Fitting a nanobody to a HIT family protein

How can a binder grip a surface made mostly of loops? This site on a HIT family protein from Actinomycetes mixes nonpolar prolines and isoleucines with acidic side chains and exposed backbone. A partner must cover the greasy parts without depriving the polar ones of hydrogen bonds.

Target sequence: MGSVFSAIINGDLPGRFVWEDEDVVAFLTIAPITQGHTLIVPRKEVDHWQEVDGELWTKVMDVARIVGQAVRPAFDAPRAGLLIAGLEVPHLHVHVFPAYDLGDFNISNANPDPSQESQDDAMTKLRGALRDLGYANNVPD

Starting nanobody sequence: DVQLQASGGGSVQAGGSLRLSCVASQNIDFYLVVGWYRQVPGSQRERVALIYLTRADYAGSVEGRFTISRDNAKNSIYLQMNNLKPEDSAVYYCRARNADDYWGQGTQVTVSS

Folding the sequences together gives this model.
């Protein structure tokens, strides 16, 4: 049995995707720290970030950088935050999110109950920002 | 789609206890957020308790009296309700969540003074 992220990637569970390419996807977390909090996830189920193949690592981090470029204008954020924890889902995922203060770097502050409206709004804003940056071919409709 | 079946409601006098159960038709492991909500007629459904990862969160009005738990092996979510008050009377709904919401049909809790 694969991870919950593999189930989302395979279409067995729903997800709010903002990026798709051959090796990497990005979708909103269901429990955001801030609106727009996104997970960058390799399609290959690999657990520990420090043990990932170097070529795949580069692809994951490049998508994280691109999503970070979109996050700031999409949410008028002073920073794009970036972190890896990995303690609850054994499938590499890079957190990229709008950061307004240091408390936003604490995953324990995640909101496990955002409104569906706020999540749909976040998806729309991020998809728009990524298209504006020139990545329309990687952004789902 | 997961189907959620809530049970365990009933009538009880103030100060009493009830245990609500919610059984899922599919593997609950993939639902990282599970919870219980309640609703009285004419009002919005309000959060009672939820679990995300290892953390349980409670509405202030029930903290210390209610305990949420999950048993992934039994595909079940529970709400132990102690020291019940008349204001706890409501229909209680279980919830499992990923990007979408899945709700049980509800179970009525009635607390008489």
């Amino acid at each position: 049995m694969g991870s919950v992220f593999s189930a989302i990637i395979n279409g067995d569970l729903p997800g709010r995707f903002v990026w798709e390419d051959e090796d990497v996807v990005a979708f909103l977390t269901i429990a955001p720290i801030t609106q727009g909090h996104t997970l960058i996830v390799p399609r290959k189920e690999v657990d520990h970030w420090q043990e990932v193949d170097g070529e795949l690592w580069t692809k994951v981090m490049d998508v994280a950088r691109i999503v970070g470029q979109a996050v700031r204008p999409a949410f008028d954020a002073p920073r794009a935050g970036l972190l890896i924890a990995g303690l609850e889902v054994p499938h590499l995922h890079v957190h990229v999110f709008p950061a307004y203060d240091l408390g936003d770097f604490n995953i324990s502050n995640a909101n496990p109950d955002p409104s569906q409206e706020s999540q749909d709004d976040a998806m729309t804003k991020l998809r728009g920002a990524l298209r504006d940056l020139g990545y329309a071919n990687n952004v789902p409709d | 789609d997961v189907q959620l079946q809530a049970s365990g409601g009933g009538s009880v006098q103030a100060g009493g206890s009830l245990r609500l159960s919610c059984v899922a038709s599919q593997n609950i492991d993939f639902y990282l957020v599970v919870g219980w909500y309640r609703q009285v007629p004419g009002s919005q459904r309000e959060r009672v308790a939820l679990i995300y990862l290892t953390r349980a969160d409670y509405a202030g009005s029930v903290e210390g009296r209610f305990t949420i738990s999950r048993d992934n092996a039994k595909n079940s979510i529970y709400l132990q309700m102690n020291n019940l008050k008349p204001e706890d009377s409501a229909v209680y709904y279980c919830r499992a969540r990923n990007a979408d919401d899945y709700w049980g049909q509800g179970t009525q809790v009635t607390v008489s003074s």

Every structure here, and every gain, loss or tie, is a computational estimate rather than a measurement. Numbering runs sequentially along each chain, without an antibody scheme. Each step alters the nanobody that is the best design so far, and residues belong to it unless marked as the target's.

1. What do N27T, V33L, R55P and A99V do together? N27 has no steady contact, V33 grazes target I30 and P112, R55 hydrogen-bonds to the backbone of target S108 and A110, and A99 touches target P14 and R16. Prediction: Binding is greatly reduced. L33 gains packing on target P112, but positions 55 and 99 both give up their hydrogen bonds. Proline cannot donate one, which may explain part of the loss.

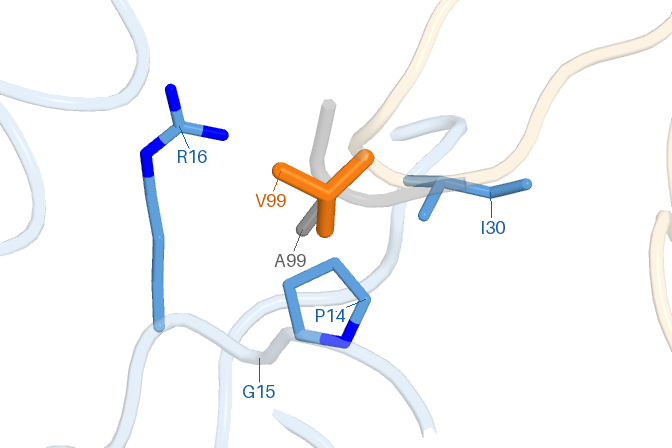
A99V near target P14, G15 and R16, with the old side chain gray, the new one orange and target residues blue. In every panel, a dashed line is a polar contact in that particular model; the text follows the consensus of the predictions, so the two can differ.

2. How about V33L, D57T, R97W and D101Q? V33 and D57 brush target P112, R97 in CDR3 bonds to the backbone of target I30 and P112, and D101 bonds to target Q116. Prediction: The set is expected to reduce affinity sharply. W97 lies against target I8 and I30, but the bonds from positions 97 and 101 disappear. The added nonpolar contact apparently cannot replace them.

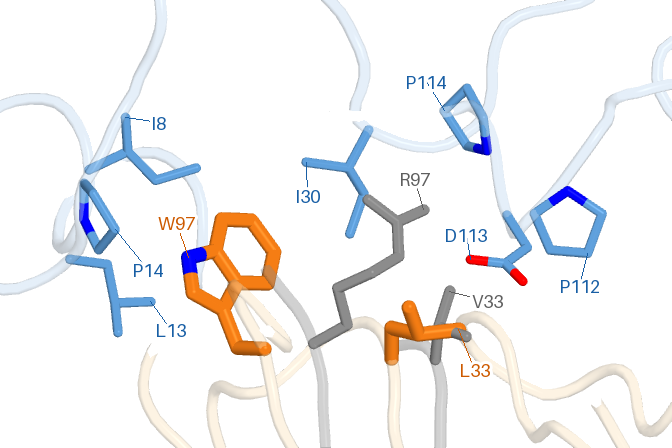
R97W and V33L with target I8, I30 and P112.

3. Does L50I, a swap between isomers, matter? L50 in CDR2 rests on target P112. Prediction: The change impairs binding. I50 still meets that proline, while N98 slips off target P14. Side-chain shape may matter here, though the contacts do not show how.

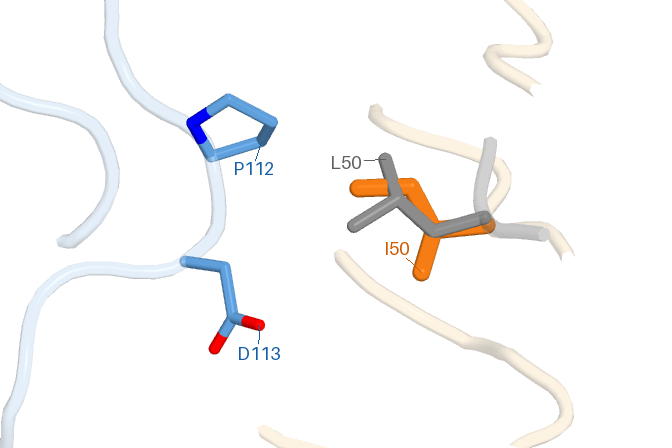
L50I beside target P112 and D113.

4. What follows from L50K, Y52W, N98Q and A99S? L50 and Y52 cover target P112, Y52 also meets target A31, and N98 and A99 lie against target P14. Prediction: Binding is much reduced. No reliable arrangement of the complex emerges, so any cause is a guess; a charge and a larger ring beside a proline are suspects.

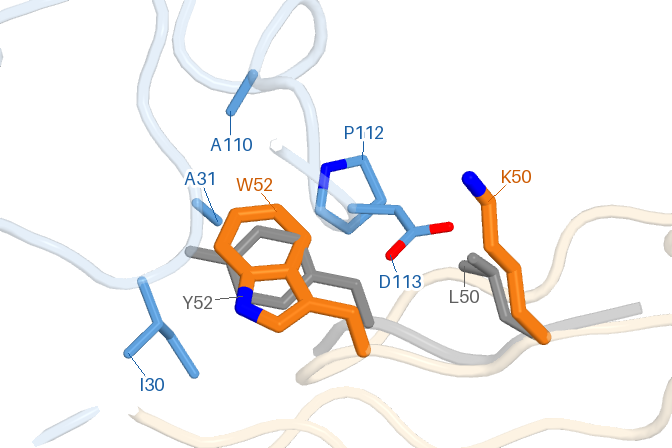
Y52W and L50K with target A31 and P112.

5. What happens with V33S alone? V33 in CDR1 only skims target I30 and P112. Prediction: Binding is essentially unchanged, and the change is not kept. Y37, Y52 and L53 gain packing on target D113, I30 and V89 respectively, while F30 leaves target S3, V4 and A7. These shifts may cancel out.

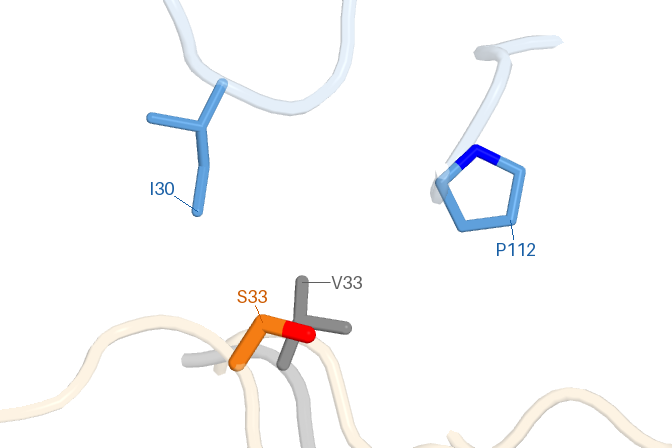
V33S near target I30 and P112.

6. What about F30R with D57F? F30 in CDR1 covers target S3, V4, A7 and L13, while D57 in CDR2 hardly reaches target P112. Prediction: The pair is expected to reduce affinity. F57 settles on the proline, but R30 makes only glancing contact, and A99 loses its backbone bond to target R16. In this setting, arginine seems to give up packing for little return.

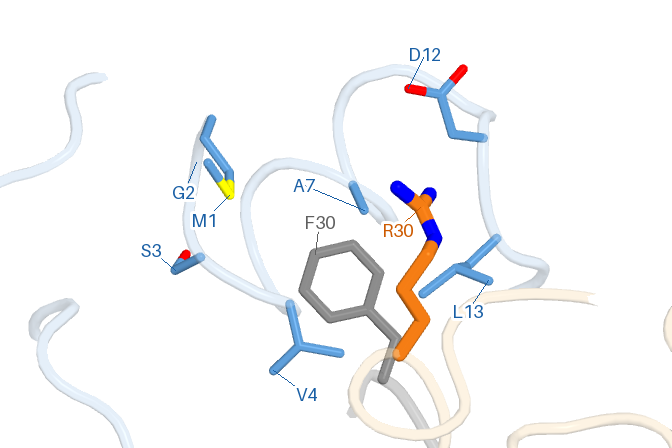
F30R with target V4, D12 and L13.

7. How do two lysines, F30K and Y52K, fare? F30 lies on the patch around target V4 and L13, and Y52 on target A31 and P112. Prediction: Binding is severely impaired. The binder's placement is too uncertain to read contacts from, although trading both rings for flexible charges plausibly costs packing.

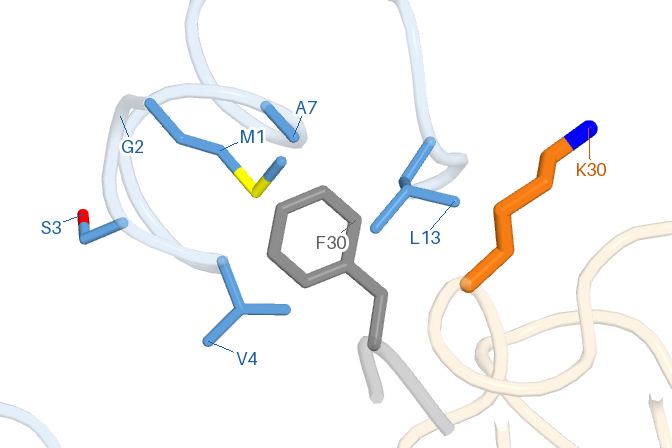
F30K with target V4, A7 and L13.

8. And if the same two rings become nonpolar chains, through F30M and Y52L? As before, F30 rests on the patch around target L13, and Y52 on target A31 and P112. Prediction: Binding drops steeply. L52 keeps the tyrosine's partners, but M30 holds only target L13, and CDR3 loses contacts at target P14 and R16. Being hydrophobic is apparently not enough.

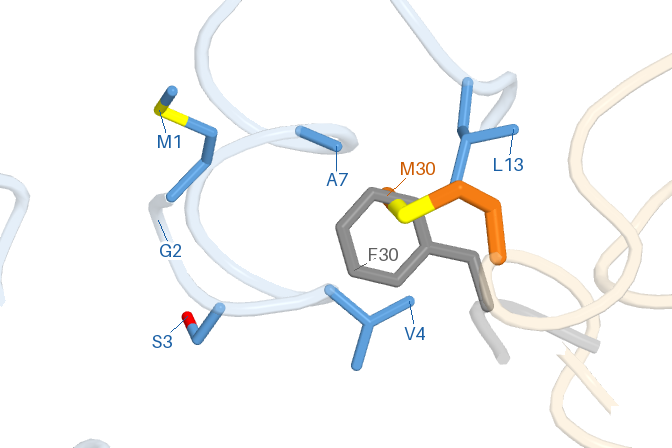
F30M beside target V4, A7 and L13.

9. What comes of combining F30R and V33S? F30 sits on target S3, V4, A7 and L13, and V33 lightly touches target I30 and P112. Prediction: Binding is improved, and this becomes the best design so far. R30 hydrogen-bonds to the backbone of target D12 and lies along target L13. Y52 leaves target P112, packs on target I30 and bonds to target T29. Since V33S alone is neutral and F30R appears in a losing pair, the smaller serine may permit a fit that suits arginine.

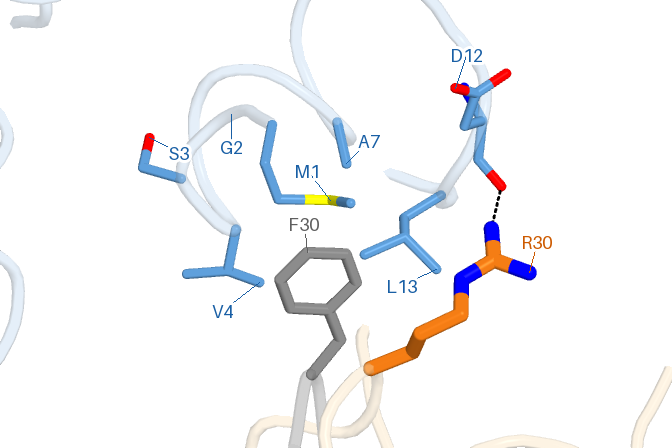
F30R near target D12 and L13.

10. With R30 and S33 carried forward, what do R30M, L32F, R97F and N98Y bring? R30 and R97 bond to target backbone, L32 touches target V4 and I30, and N98 meets target P14. Prediction: The set is expected to reduce affinity greatly. The complex cannot be modelled with confidence. Removing both arginines' hydrogen bonds while adding bulky rings is a possible cause.

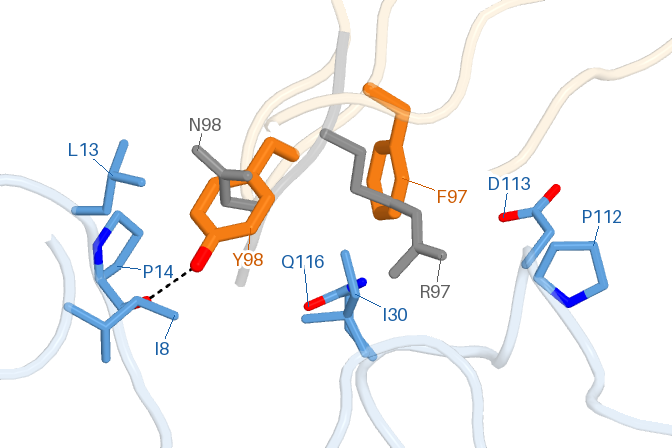
N98Y and R97F with target L13, P14, I30 and P112.

11. Do the conservative changes D29E and L50V register? D29 has no lasting target contact, and L50 leans on target P112. Prediction: Binding is reduced. E29 finds no partner, and both V50 and D57 fall away from target P112. Leaving that proline less covered may be the cost, though the two changes are not separated.

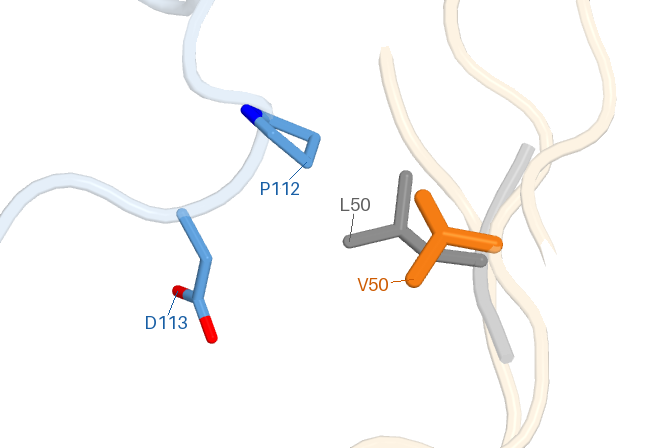
L50V near target P112 and D113.

12. What if CDR3 takes two rings, N98F and D101Y? N98 rests against target P14, and D101 hydrogen-bonds to target Q116. Prediction: Binding is strongly impaired. No trustworthy pose is found, so crowding and the loss of the aspartate's bond remain conjectures.

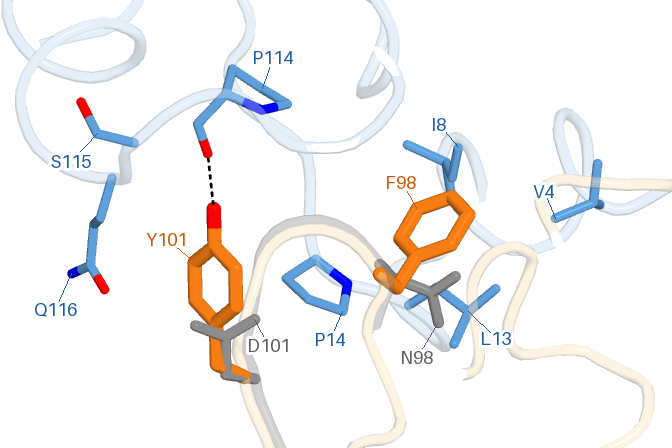
N98F and D101Y with target L13, P14 and Q116.

13. Where do A56T, D57F, R95N and A99V lead? A56 has no steady contact, D57 now packs on target P112, and R95 forms a salt bridge with target D113. A99 now meets target P14 and G15, with a backbone bond to target Q116. Prediction: The set is expected to enhance affinity, and all four changes are carried forward. N95 drops the salt bridge, but framework R47 takes it up. F57 covers target P112, V99 keeps the alanine's contacts, and T56 stays clear. Larger nonpolar groups against the prolines may help, but none earns individual credit, and D57F and A99V also appear in losing sets.

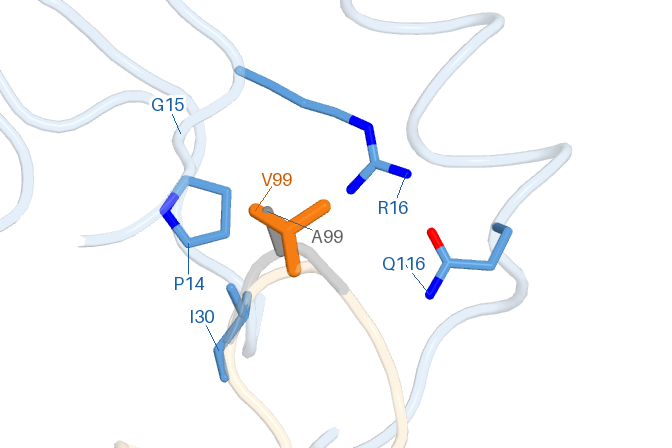
A99V with target P14, G15 and Q116.

14. What does R97N do by itself? R97 lies along target I30 and D113 and bonds to the backbone of target P112. Prediction: Binding is greatly reduced. N97 merely brushes target I30 and Q116. Asparagine can donate hydrogen bonds, but it is probably too short to make this one.

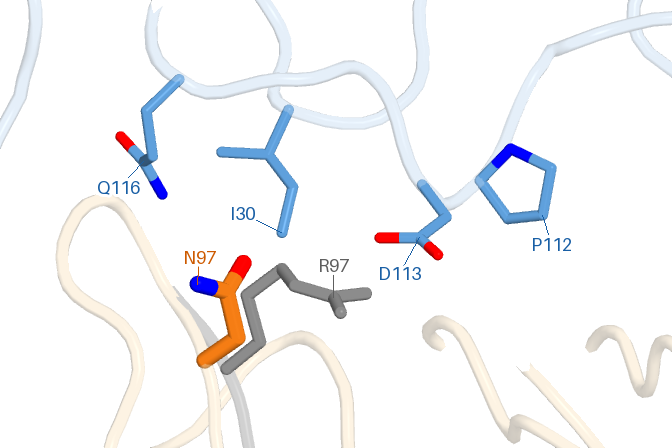
R97N among target I30, P112, D113 and Q116.

15. How about R97G, which removes the side chain spanning target I30, P112 and D113? Prediction: This change is expected to reduce affinity markedly. G97 keeps only a faint touch on target I30. Together with step 14, this suggests that the position needs arginine's reach and its hydrogen-bonding tip.

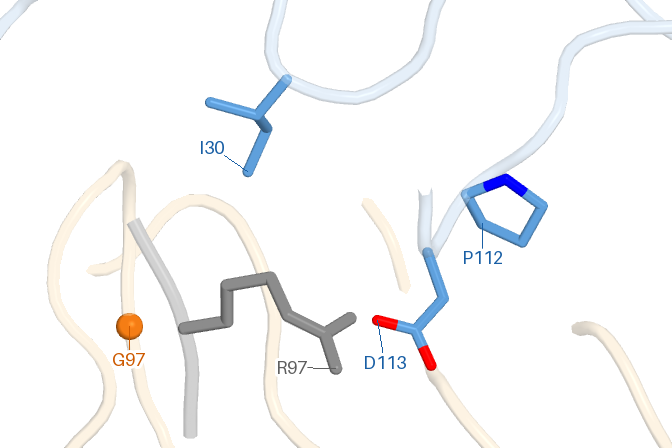
R97G with target I30, P112 and D113.

16. What results from R30V, F57W, N98I and V99N? R30 now just grazes target D12 and L13, F57 covers target P112, N98 skims target L13 and I30, and V99 sits on target P14 and G15. Prediction: Binding falls substantially. V30, W57 and I98 all find nonpolar partners, and N99 adds bonds to target P14 and R16, while Y52 loses its bond to target T29. These contacts do not readily explain so large a drop.

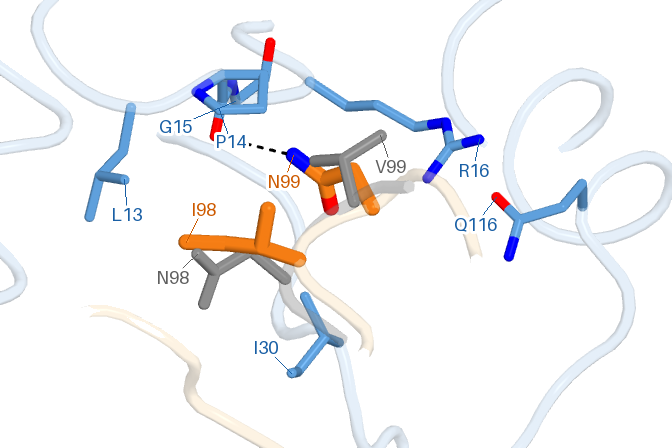
V99N and N98I with target L13, P14 and R16.

17. What does L50V do alone in the present background? L50 still presses on target P112. Prediction: The change improves binding and is kept. V50 stays on the proline, F57 extends to target A110, and Y37 packs on target D113. Unlike in step 11, position 57 is phenylalanine and D29 is intact. Valine, smaller than either leucine or isoleucine, may leave room for that ring to settle.

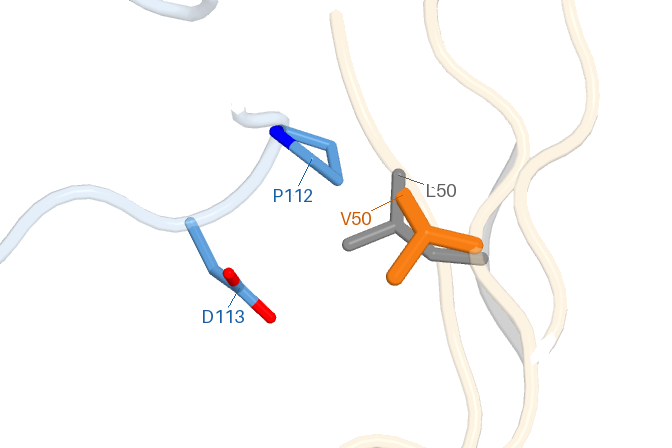
L50V next to target P112 and D113.

The best design overall is the one from step 17, carrying F30R, V33S, L50V, A56T, D57F, R95N and A99V. Its predicted binding is greatly improved over the start, and its interface is modelled with confidence.

Final nanobody sequence: DVQLQASGGGSVQAGGSLRLSCVASQNIDRYLSVGWYRQVPGSQRERVAVIYLTRTFYAGSVEGRFTISRDNAKNSIYLQMNNLKPEDSAVYYCNARNVDDYWGQGTQVTVSS

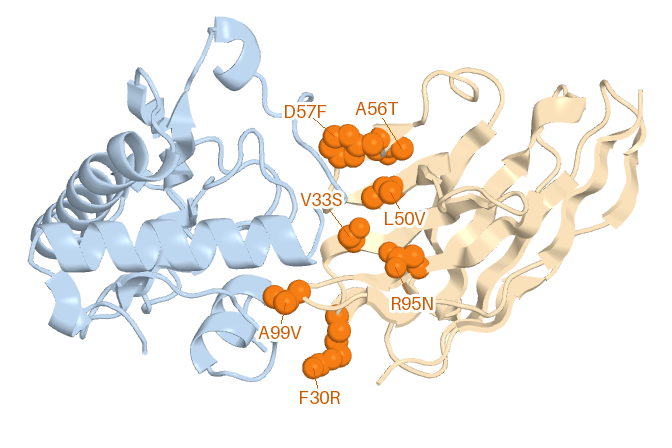
The whole final complex, with the target pale blue, the binder pale orange and side chains that differ from the start as orange spheres.

So what does this target want? The predictions favor nonpolar cover for its prolines: V50 and F57 on target P112, and V99 on target P14. They most clearly favor arginine at 97, which spans target I30 and D113 and bonds to the backbone of target P112. Y52 supplies a ring for target I30 and A31 and a hydroxyl for target T29, while L32 covers target V4 and I30. R30, favored alongside the small S33, bonds to the backbone of target D12.

The target's acids find polar partners in the final model. Framework R47 and Y37 meet target D113, and T54 and R55 meet target E88, with L53 packed on target E88 and V89.

The predictions argue against shortening R97 and, in the starting background, against isoleucine at 50. Every set that replaces Y52, N98, D101 or R55 also fares badly, although those changes are never tested alone. Finally, the predictions favor judging a side chain with its neighbors, since F30R, L50V, D57F and A99V each appear in both gains and losses.